# Side-chain swaps in a nanobody against a DUF1934 protein

The target is a DUF1934 domain-containing protein from a Clostridiales bacterium.

Target sequence: MMKDVVISLHSTQNTGTDEEDTIDFSTDGMYTYDGENACITYLESEVTGLTGTRTSVIVMPDRVSVQRDGFITSRMFFMEGEKTSFLYDTPAGTATMSVRARSIKKDFNESGGTLELDYVLDLEHAVVSRNKLRLDIRQIGQ

Starting nanobody, numbered sequentially rather than by an antibody scheme: QVQLVESGGGLVQVGGSLRLSCVVSGSVSIRGFMGWYRQAPGKRREMVADILVNGRALYAGSVKGRFTISRDNAKKTSYLQMNNVKPEDTGVYYCRLGIFYGYWGQGTQVTVSS

Here is the predicted structure of the unmutated complex.
């Protein structure tokens, strides 16, 4: 069933470089778990630079989907050890972006859980950054 | 602490030119997108131009051929050269750094008078 949760996000961009940058963000959100798939939904904020954007993270046995709807609209898929492509849609045109998931670590149950993504982001065949994303999901009141 | 500071806004006559600057300060990578967005009164913030890590520039159709985006990586600065400005170019111009997660400036007003 849908549950109210606290989502703690720790995102590191350009890992392992002098320009490494970290964003820490906590917010309330919604969580569902059906024994196989976990779904996490929350609103982005000024801290992430995505105010007005709703983010949905769907954790499946073989992949993770990250969907953003708002000022930024995109759908990303992460499959460990694979390169997946998506369109970054803008008013000036579209650019092809890709992610290469280096590792996906996930542990979810009825009460919440954790997700860690380590990935490389490419734009039109050029590496943009290597990033890490960690989400911690806890039920409100626990 | 990362800050993006726009400058160069102001009043400009129709058909004139204006150059906006955005200086990025703080310990942050500038290898992501450096972009310019604008917001007219009563409208949603819209993309004006974006410059990609590989140097390719993208422009909204309404400004293509009139505006030029550039970046100076040594100065951590992006520029928006606005030529042949029109009344519809009036708005608050914001710079942005990032891909999905990112940083915004506070904005600089551009007003095109006839």
């Amino acid at each position: 069933m849908m549950k109210d949760v606290v989502i703690s996000l720790h995102s590191t961009q350009n890992t392992g470089t002098d320009e490494e940058d970290t964003i820490d963000f906590s917010t309330d959100g919604m969580y569902t778990y059906d024994g196989e798939n976990a779904c996490i939904t929350y609103l982005e904020s000024e801290v992430t630079g995505l105010t007005g954007t709703r983010t949905s993270v769907i954790v499946m046995p073989d992949r993770v989907s990250v969907q953003r709807d708002g000022f930024i609209t995109s759908r990303m898929f992460f499959m460990e050890g694979e390169k997946t492509s998506f369109l970054y849609d803008t008013p000036a045109g579209t650019a092809t972006m890709s992610v290469r998931a280096r590792s996906i670590k996930k542990d979810f149950n009825e009460s919440g859980g954790t997700l860690e993504l380590d990935y490389v982001l490419d734009l039109e065949h050029a590496v943009v950054s290597r990033n890490k994303l960690r989400l911690d999901i806890r039920q409100i009141g626990q | 602490q990362v800050q993006l500071v726009e400058s160069g806004g102001g009043l400009v006559q129709v058909g004139g030119s204006l150059r906006l600057s955005c200086v990025v300060s703080g310990s942050v990578s500038i290898r992501g997108f450096m972009g310019w967005y604008r917001q007219a009164p009563g409208k949603r913030r819209e993309m004006v131009a974006d410059i990609l890590v590989n140097g390719r520039a993208l422009y909204a159709g309404s400004v293509k051929g009139r505006f030029t985006i550039s970046r100076d990586n040594a100065k951590k600065t992006s520029y928006l050269q606005m030529n042949n400005v029109k009344p519809e170019d009036t708005g608050v111009y914001y710079c942005r750094l990032g891909i999905f997660y990112g940083y915004w400036g506070q904005g600089t007003q551009v007003t095109v008078s006839s």

All structures and binding outcomes here are computer predictions, not measurements.

## R31F

The nanobody's Arg31, in CDR1, only grazes the target's Val128. What happens with phenylalanine in its place?

Predicted binding is reduced, and the nanobody cannot be placed reliably on the target. Arginine's faint contact does not explain this, though a rigid, nonpolar ring may suit the loop poorly.

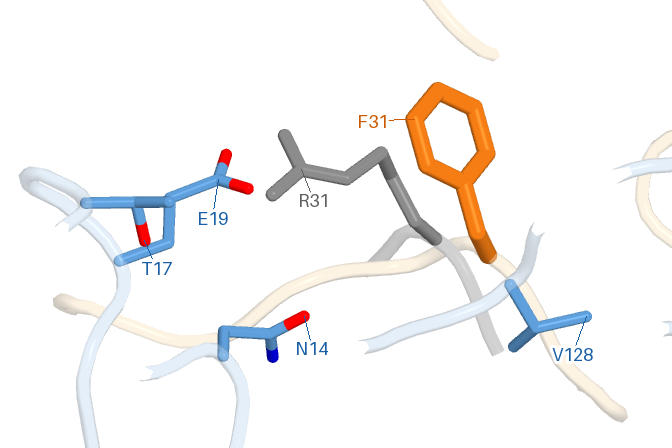
R31F near the target's Asn14, Glu19 and Val128, with the old side chain gray, the new one orange and target residues blue. Dashes in these pictures mark polar contacts in a single prediction; the text counts only contacts that most of the models share.

## L58W

Leu58, in CDR2, brushes the target's Ala92. What does a much larger tryptophan do here?

Predicted affinity is essentially unchanged, so the starting design remains the running best. Trp58 lies against the target's Ala92, Gly93 and Ala95, while the nanobody's Met47 leaves target Thr90. Gain and loss may cancel.

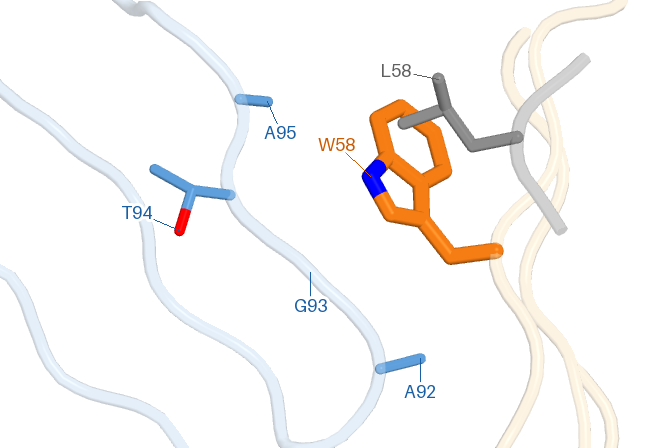
L58W beside target residues Ala92 to Ala95.

## R96L

Arg96, in CDR3, lightly touches the target's Gly49, Leu50, Ile72 and Tyr88. How does leucine fare among these largely nonpolar neighbors?

The swap is predicted to destabilize the complex, and no dependable binding arrangement emerges. Perhaps the site needs a polar group or a different shape.

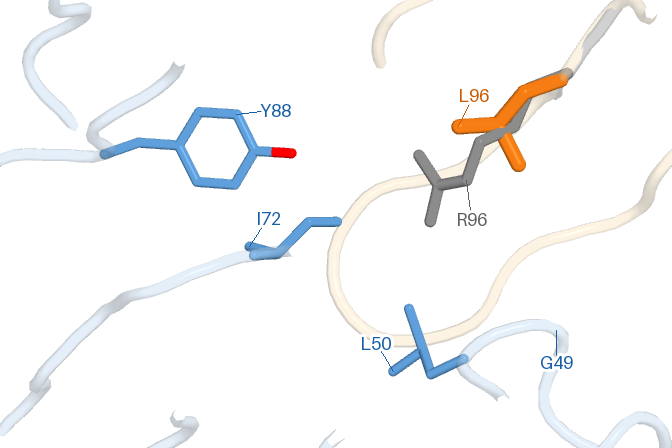
R96L with the target's Gly49, Leu50, Ile72 and Tyr88.

## Y59I

Tyr59, in CDR2, has only marginal contact with the target's Ala92. Does changing it to isoleucine matter?

Predicted binding is improved, and Y59I joins the running best. Ile59 is just as marginal a partner for Ala92, but the nanobody's Ile99 now rests against target Tyr88. The benefit may be indirect, through how the nanobody sits.

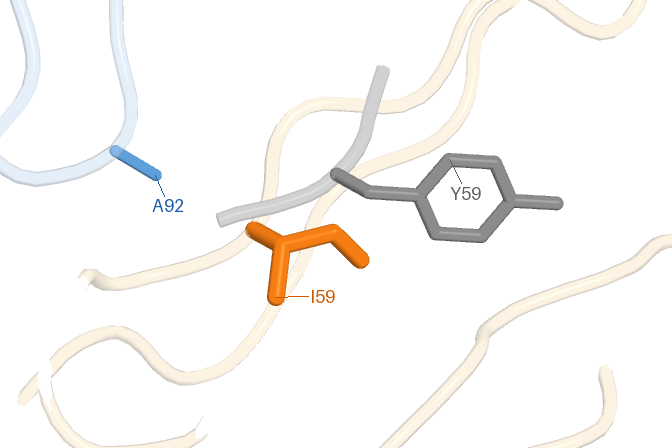
Y59I next to the target's Ala92.

## I99P

In CDR3, Ile99 nestles among the target's Tyr88, Met97, Leu121 and Val128, and its backbone hydrogen-bonds to Tyr88. What follows from a swap to proline?

Predicted binding is about the same, and Ile99 stays. Proline, which has no backbone NH, loses the hydrogen bond and keeps only Tyr88 and Met97 as partners. A new hydrogen bond from the nanobody's Arg96 to Tyr88 may compensate.

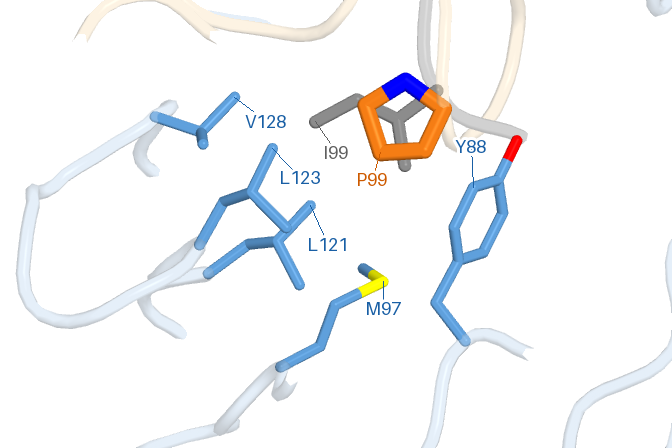
I99P among the target's Tyr88, Met97, Leu121 and Val128.

## Y103G

Tyr103, in CDR3, leans on the target's Asp21 and hydrogen-bonds to it. What if glycine replaces it?

Predicted affinity is lower, and the model settles on no trustworthy complex. Glycine has no side chain to offer the aspartate, and it may also loosen the loop.

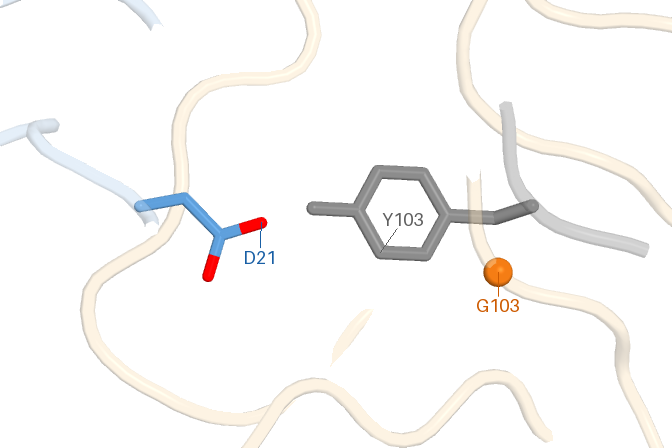
Y103G opposite the target's Asp21.

## Y101S

Tyr101, also in CDR3, fits against the target's Leu9, Ser11, Ile23, Thr48 and Leu50. Serine retains a hydroxyl without the ring: how does it compare?

Predicted binding is greatly reduced, with the nanobody's placement left uncertain. Serine is probably too small and polar to cover this partly hydrophobic patch.

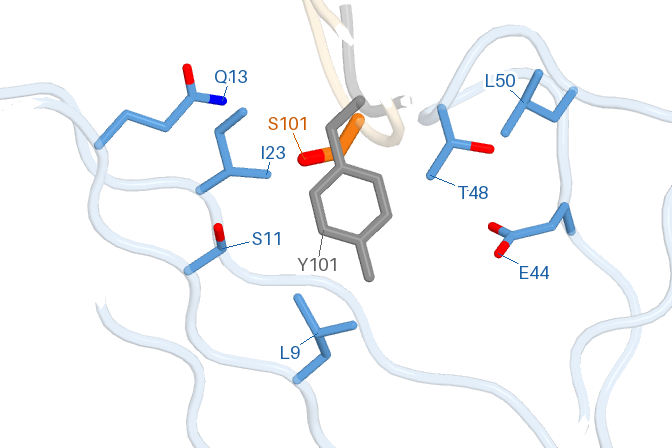
Y101S amid the target's Leu9, Ser11, Ile23, Thr48 and Leu50.

## Y101T

What about threonine, with both a hydroxyl and a methyl group, where Tyr101 meets that same patch?

This swap is predicted to destabilize the complex. Thr101 only skims the target's Gln13, Ile23, Thr48 and Leu50, and the nanobody shifts. Its Met47 trades target Ala92 for Asp89 and Pro91, its Ser29 backbone bonds to Asp21, and its Arg31 and Tyr37 leave Val128 and Phe71, respectively. A short side chain apparently cannot anchor the original arrangement.

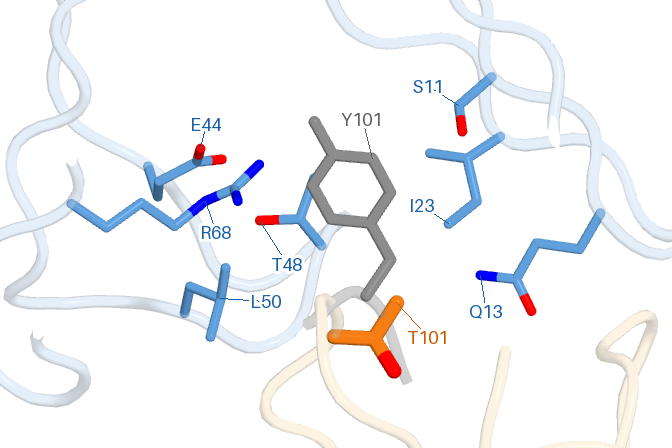
Y101T near the target's Gln13, Ile23, Thr48 and Leu50.

## R96Q

Back at Arg96, with its light contacts to the target's Gly49, Leu50, Ile72 and Tyr88, how does polar but uncharged glutamine do?

Predicted affinity is lower. Gln96 finds no lasting partner, the nanobody's Ile99 loses its packing and hydrogen bond with target Tyr88, and its Phe100 leaves target Ile72. Position 96 may help position the rest of CDR3, and polarity alone seems insufficient.

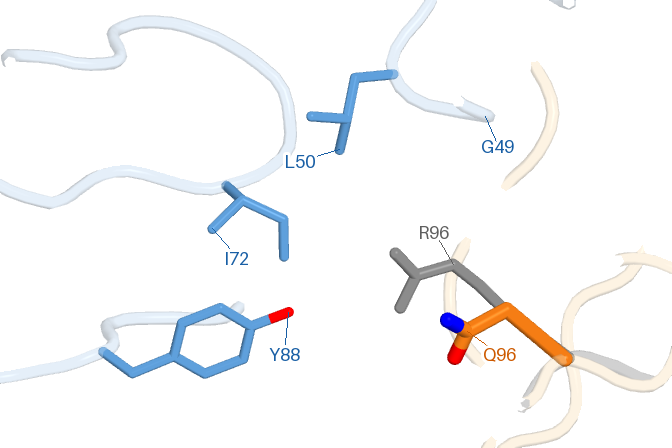
R96Q beside the target's Gly49, Leu50, Ile72 and Tyr88.

## Y101L

What happens when hydrophobic leucine takes Tyr101's place against the target's Leu9, Ser11, Ile23, Thr48 and Leu50?

Predicted binding is reduced. Of those partners, Leu101 holds only Ile23 and Thr48, though the nanobody's Arg96 gains a hydrogen bond to the target's Gly49 backbone. Together, the swaps here suggest that the patch needs tyrosine's reach and broad ring.

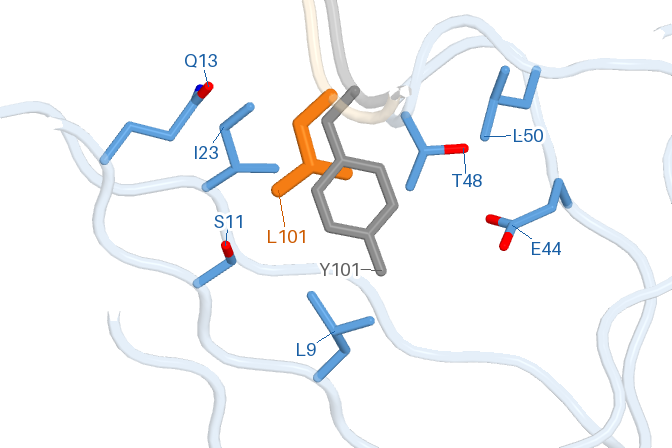
Y101L with the target's Leu9, Ser11, Ile23, Thr48 and Leu50.

## R96H

Histidine offers a compact polar ring. How does it perform where Arg96 brushes the target's Gly49, Leu50, Ile72 and Tyr88?

Predicted affinity holds roughly level, and Arg96 is retained. His96 makes no persistent target contact. The nanobody's Ile99 leaves target Tyr88, Tyr101 leaves Leu50, and Gly102 loses its backbone bond to Thr48. A new backbone hydrogen bond between nanobody Ile59 and target Ala92 may offset this, but why histidine is tolerated when leucine and glutamine are not remains unclear.

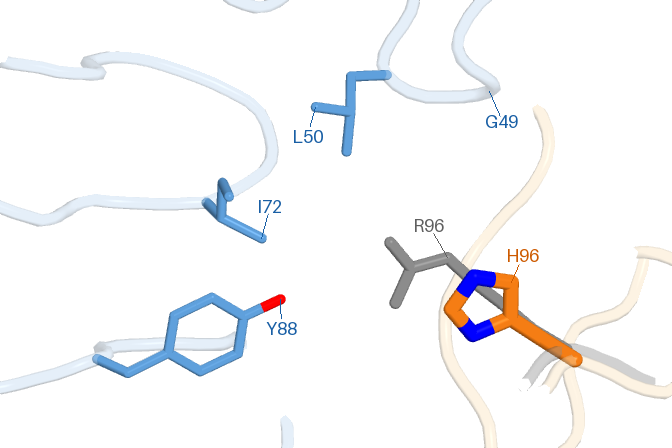
R96H near the target's Gly49, Leu50, Ile72 and Tyr88.

## S29N

Ser29, in CDR1, rests against the target's Glu19. What does asparagine change?

The swap is predicted to stabilize the complex, so the running best now carries Y59I and S29N. Asn29 keeps the Glu19 contact, lies against the target's Asn14, and hydrogen-bonds to both Asn14 and the Val128 backbone. The nanobody's Arg31 also bonds to that backbone. The longer amide, both donor and acceptor, probably bridges polar groups that serine cannot.

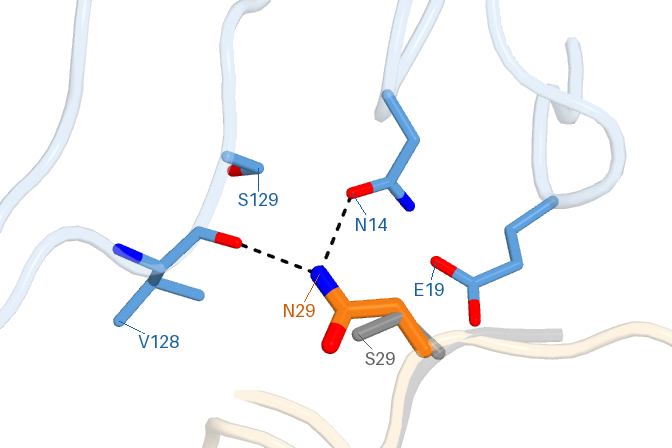
S29N among the target's Asn14, Glu19, Val128 and Ser129.

## F100M

Phe100, in CDR3, sits among the target's Arg68, Ser74, Met76, Phe86, Tyr88 and Met97. How does flexible methionine fare there?

Predicted binding is reduced. Met100 retains only Met76, and the nanobody's Ile99 loses its hydrogen bond to target Tyr88, although its Phe33 gains target Ala95. A flat ring likely fills this aromatic-lined pocket better than a slender chain.

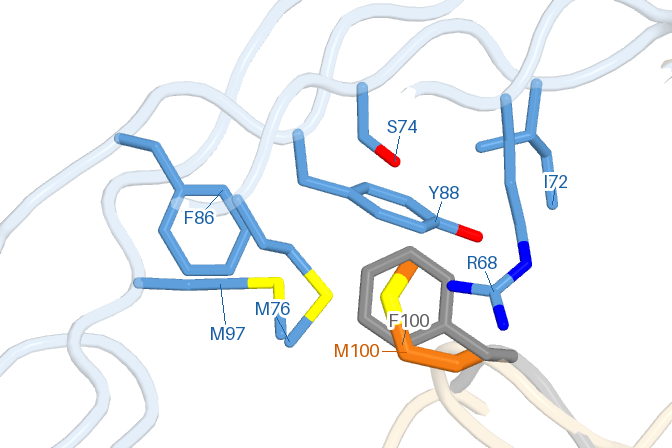
F100M surrounded by the target's Arg68, Met76, Phe86, Tyr88 and Met97.

## L58I

In the running best, Leu58 lies against the target's Ala92 and Gly93. What comes of swapping in its isomer, isoleucine?

Predicted affinity is much lower. Ile58 touches the same residues, so the contacts give no explanation. Isoleucine branches right beside the backbone, unlike leucine or the tryptophan tolerated earlier, and that may fit poorly here.

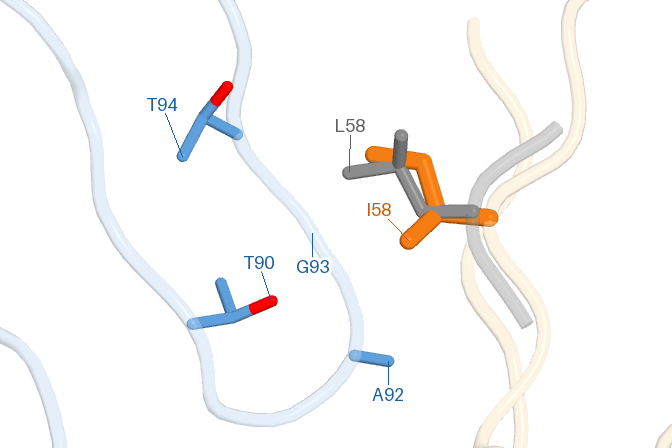
L58I alongside the target's Thr90, Ala92, Gly93 and Thr94.

## R56L

Arg56, in CDR2, lies along the target's Glu124, forms a salt bridge with it, and hydrogen-bonds to the Thr94 backbone. What does leucine do instead?

It is predicted to destabilize the complex substantially. Leu56 still touches Glu124 but can make neither polar link, the likely cause. The nanobody's Leu52 also leaves Glu124, while its Arg31 and Ile99 lose their hydrogen bond and packing, respectively, with target Val128.

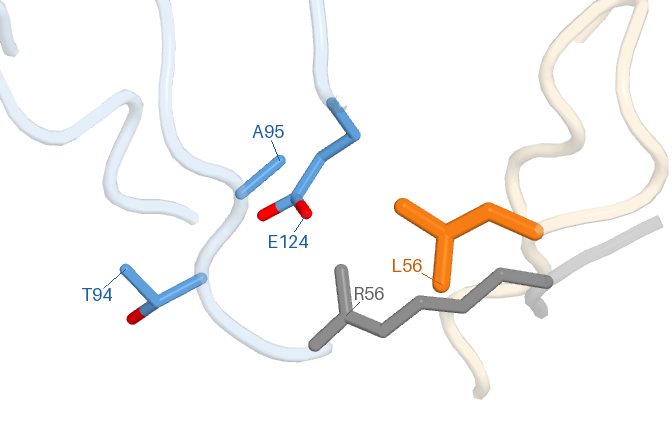
R56L facing the target's Thr94, Ala95 and Glu124.

## L52T

Leu52, also in CDR2, presses against the target's Leu123 and Glu124. How does the smaller, more polar threonine compare?

Predicted binding is greatly improved, and L52T enters the running best. Thr52 keeps Leu123 but no longer touches Glu124, and the nanobody's Tyr101 loses a hydrogen bond to target Arg68. Lost contacts do not readily explain the gain; possibly threonine relieves crowding beside the charged glutamate.

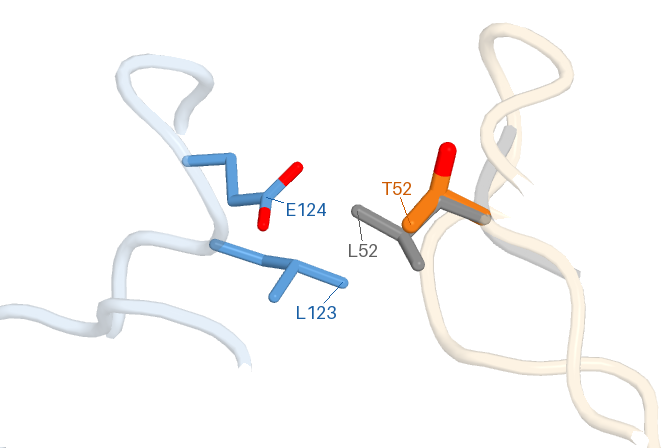
L52T beside the target's Leu123 and Glu124.

## The resulting nanobody

The best design overall combines S29N, L52T and Y59I. Its interface is modelled with confidence, and its predicted affinity is much higher than the starting design's.

Final sequence: QVQLVESGGGLVQVGGSLRLSCVVSGSVNIRGFMGWYRQAPGKRREMVADITVNGRALIAGSVKGRFTISRDNAKKTSYLQMNNVKPEDTGVYYCRLGIFYGYWGQGTQVTVSS

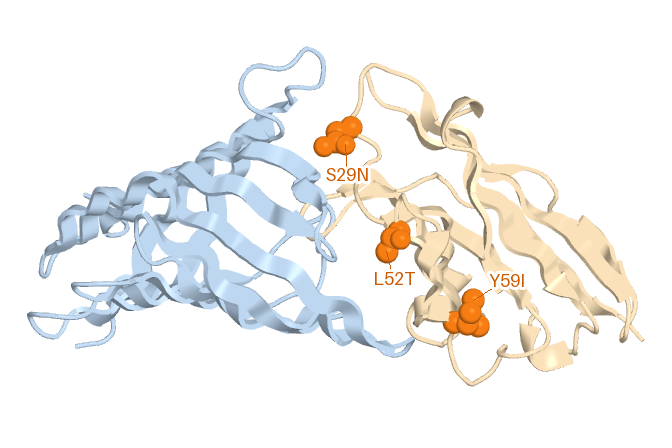
The final complex, with the target pale blue, the nanobody pale orange and the side chains that differ from the start as orange spheres.

## What this target wants

The predictions favor an aromatic CDR3: Phe100 in the target's pocket around Met76, Phe86, Tyr88 and Met97, Tyr101 across Ile23, Thr48 and Leu50, and Tyr103 bonding to Asp21. Nanobody position 99 covers nearby hydrophobic surface and accepts isoleucine or proline.

Around this core, they favor well-placed polar groups: Arg56 pairing with the target's Glu124, Asn29 reaching Asn14, and both Asn29 and Arg31 bonding to the Val128 backbone. CDR2 also does better with a compact threonine at 52 and isoleucine at 59.

They argue against removing the CDR3 rings, and against phenylalanine at nanobody position 31, leucine at 56, isoleucine at 58, and leucine or glutamine at 96, where arginine or histidine serves. Even lightly touching residues can matter to predicted binding.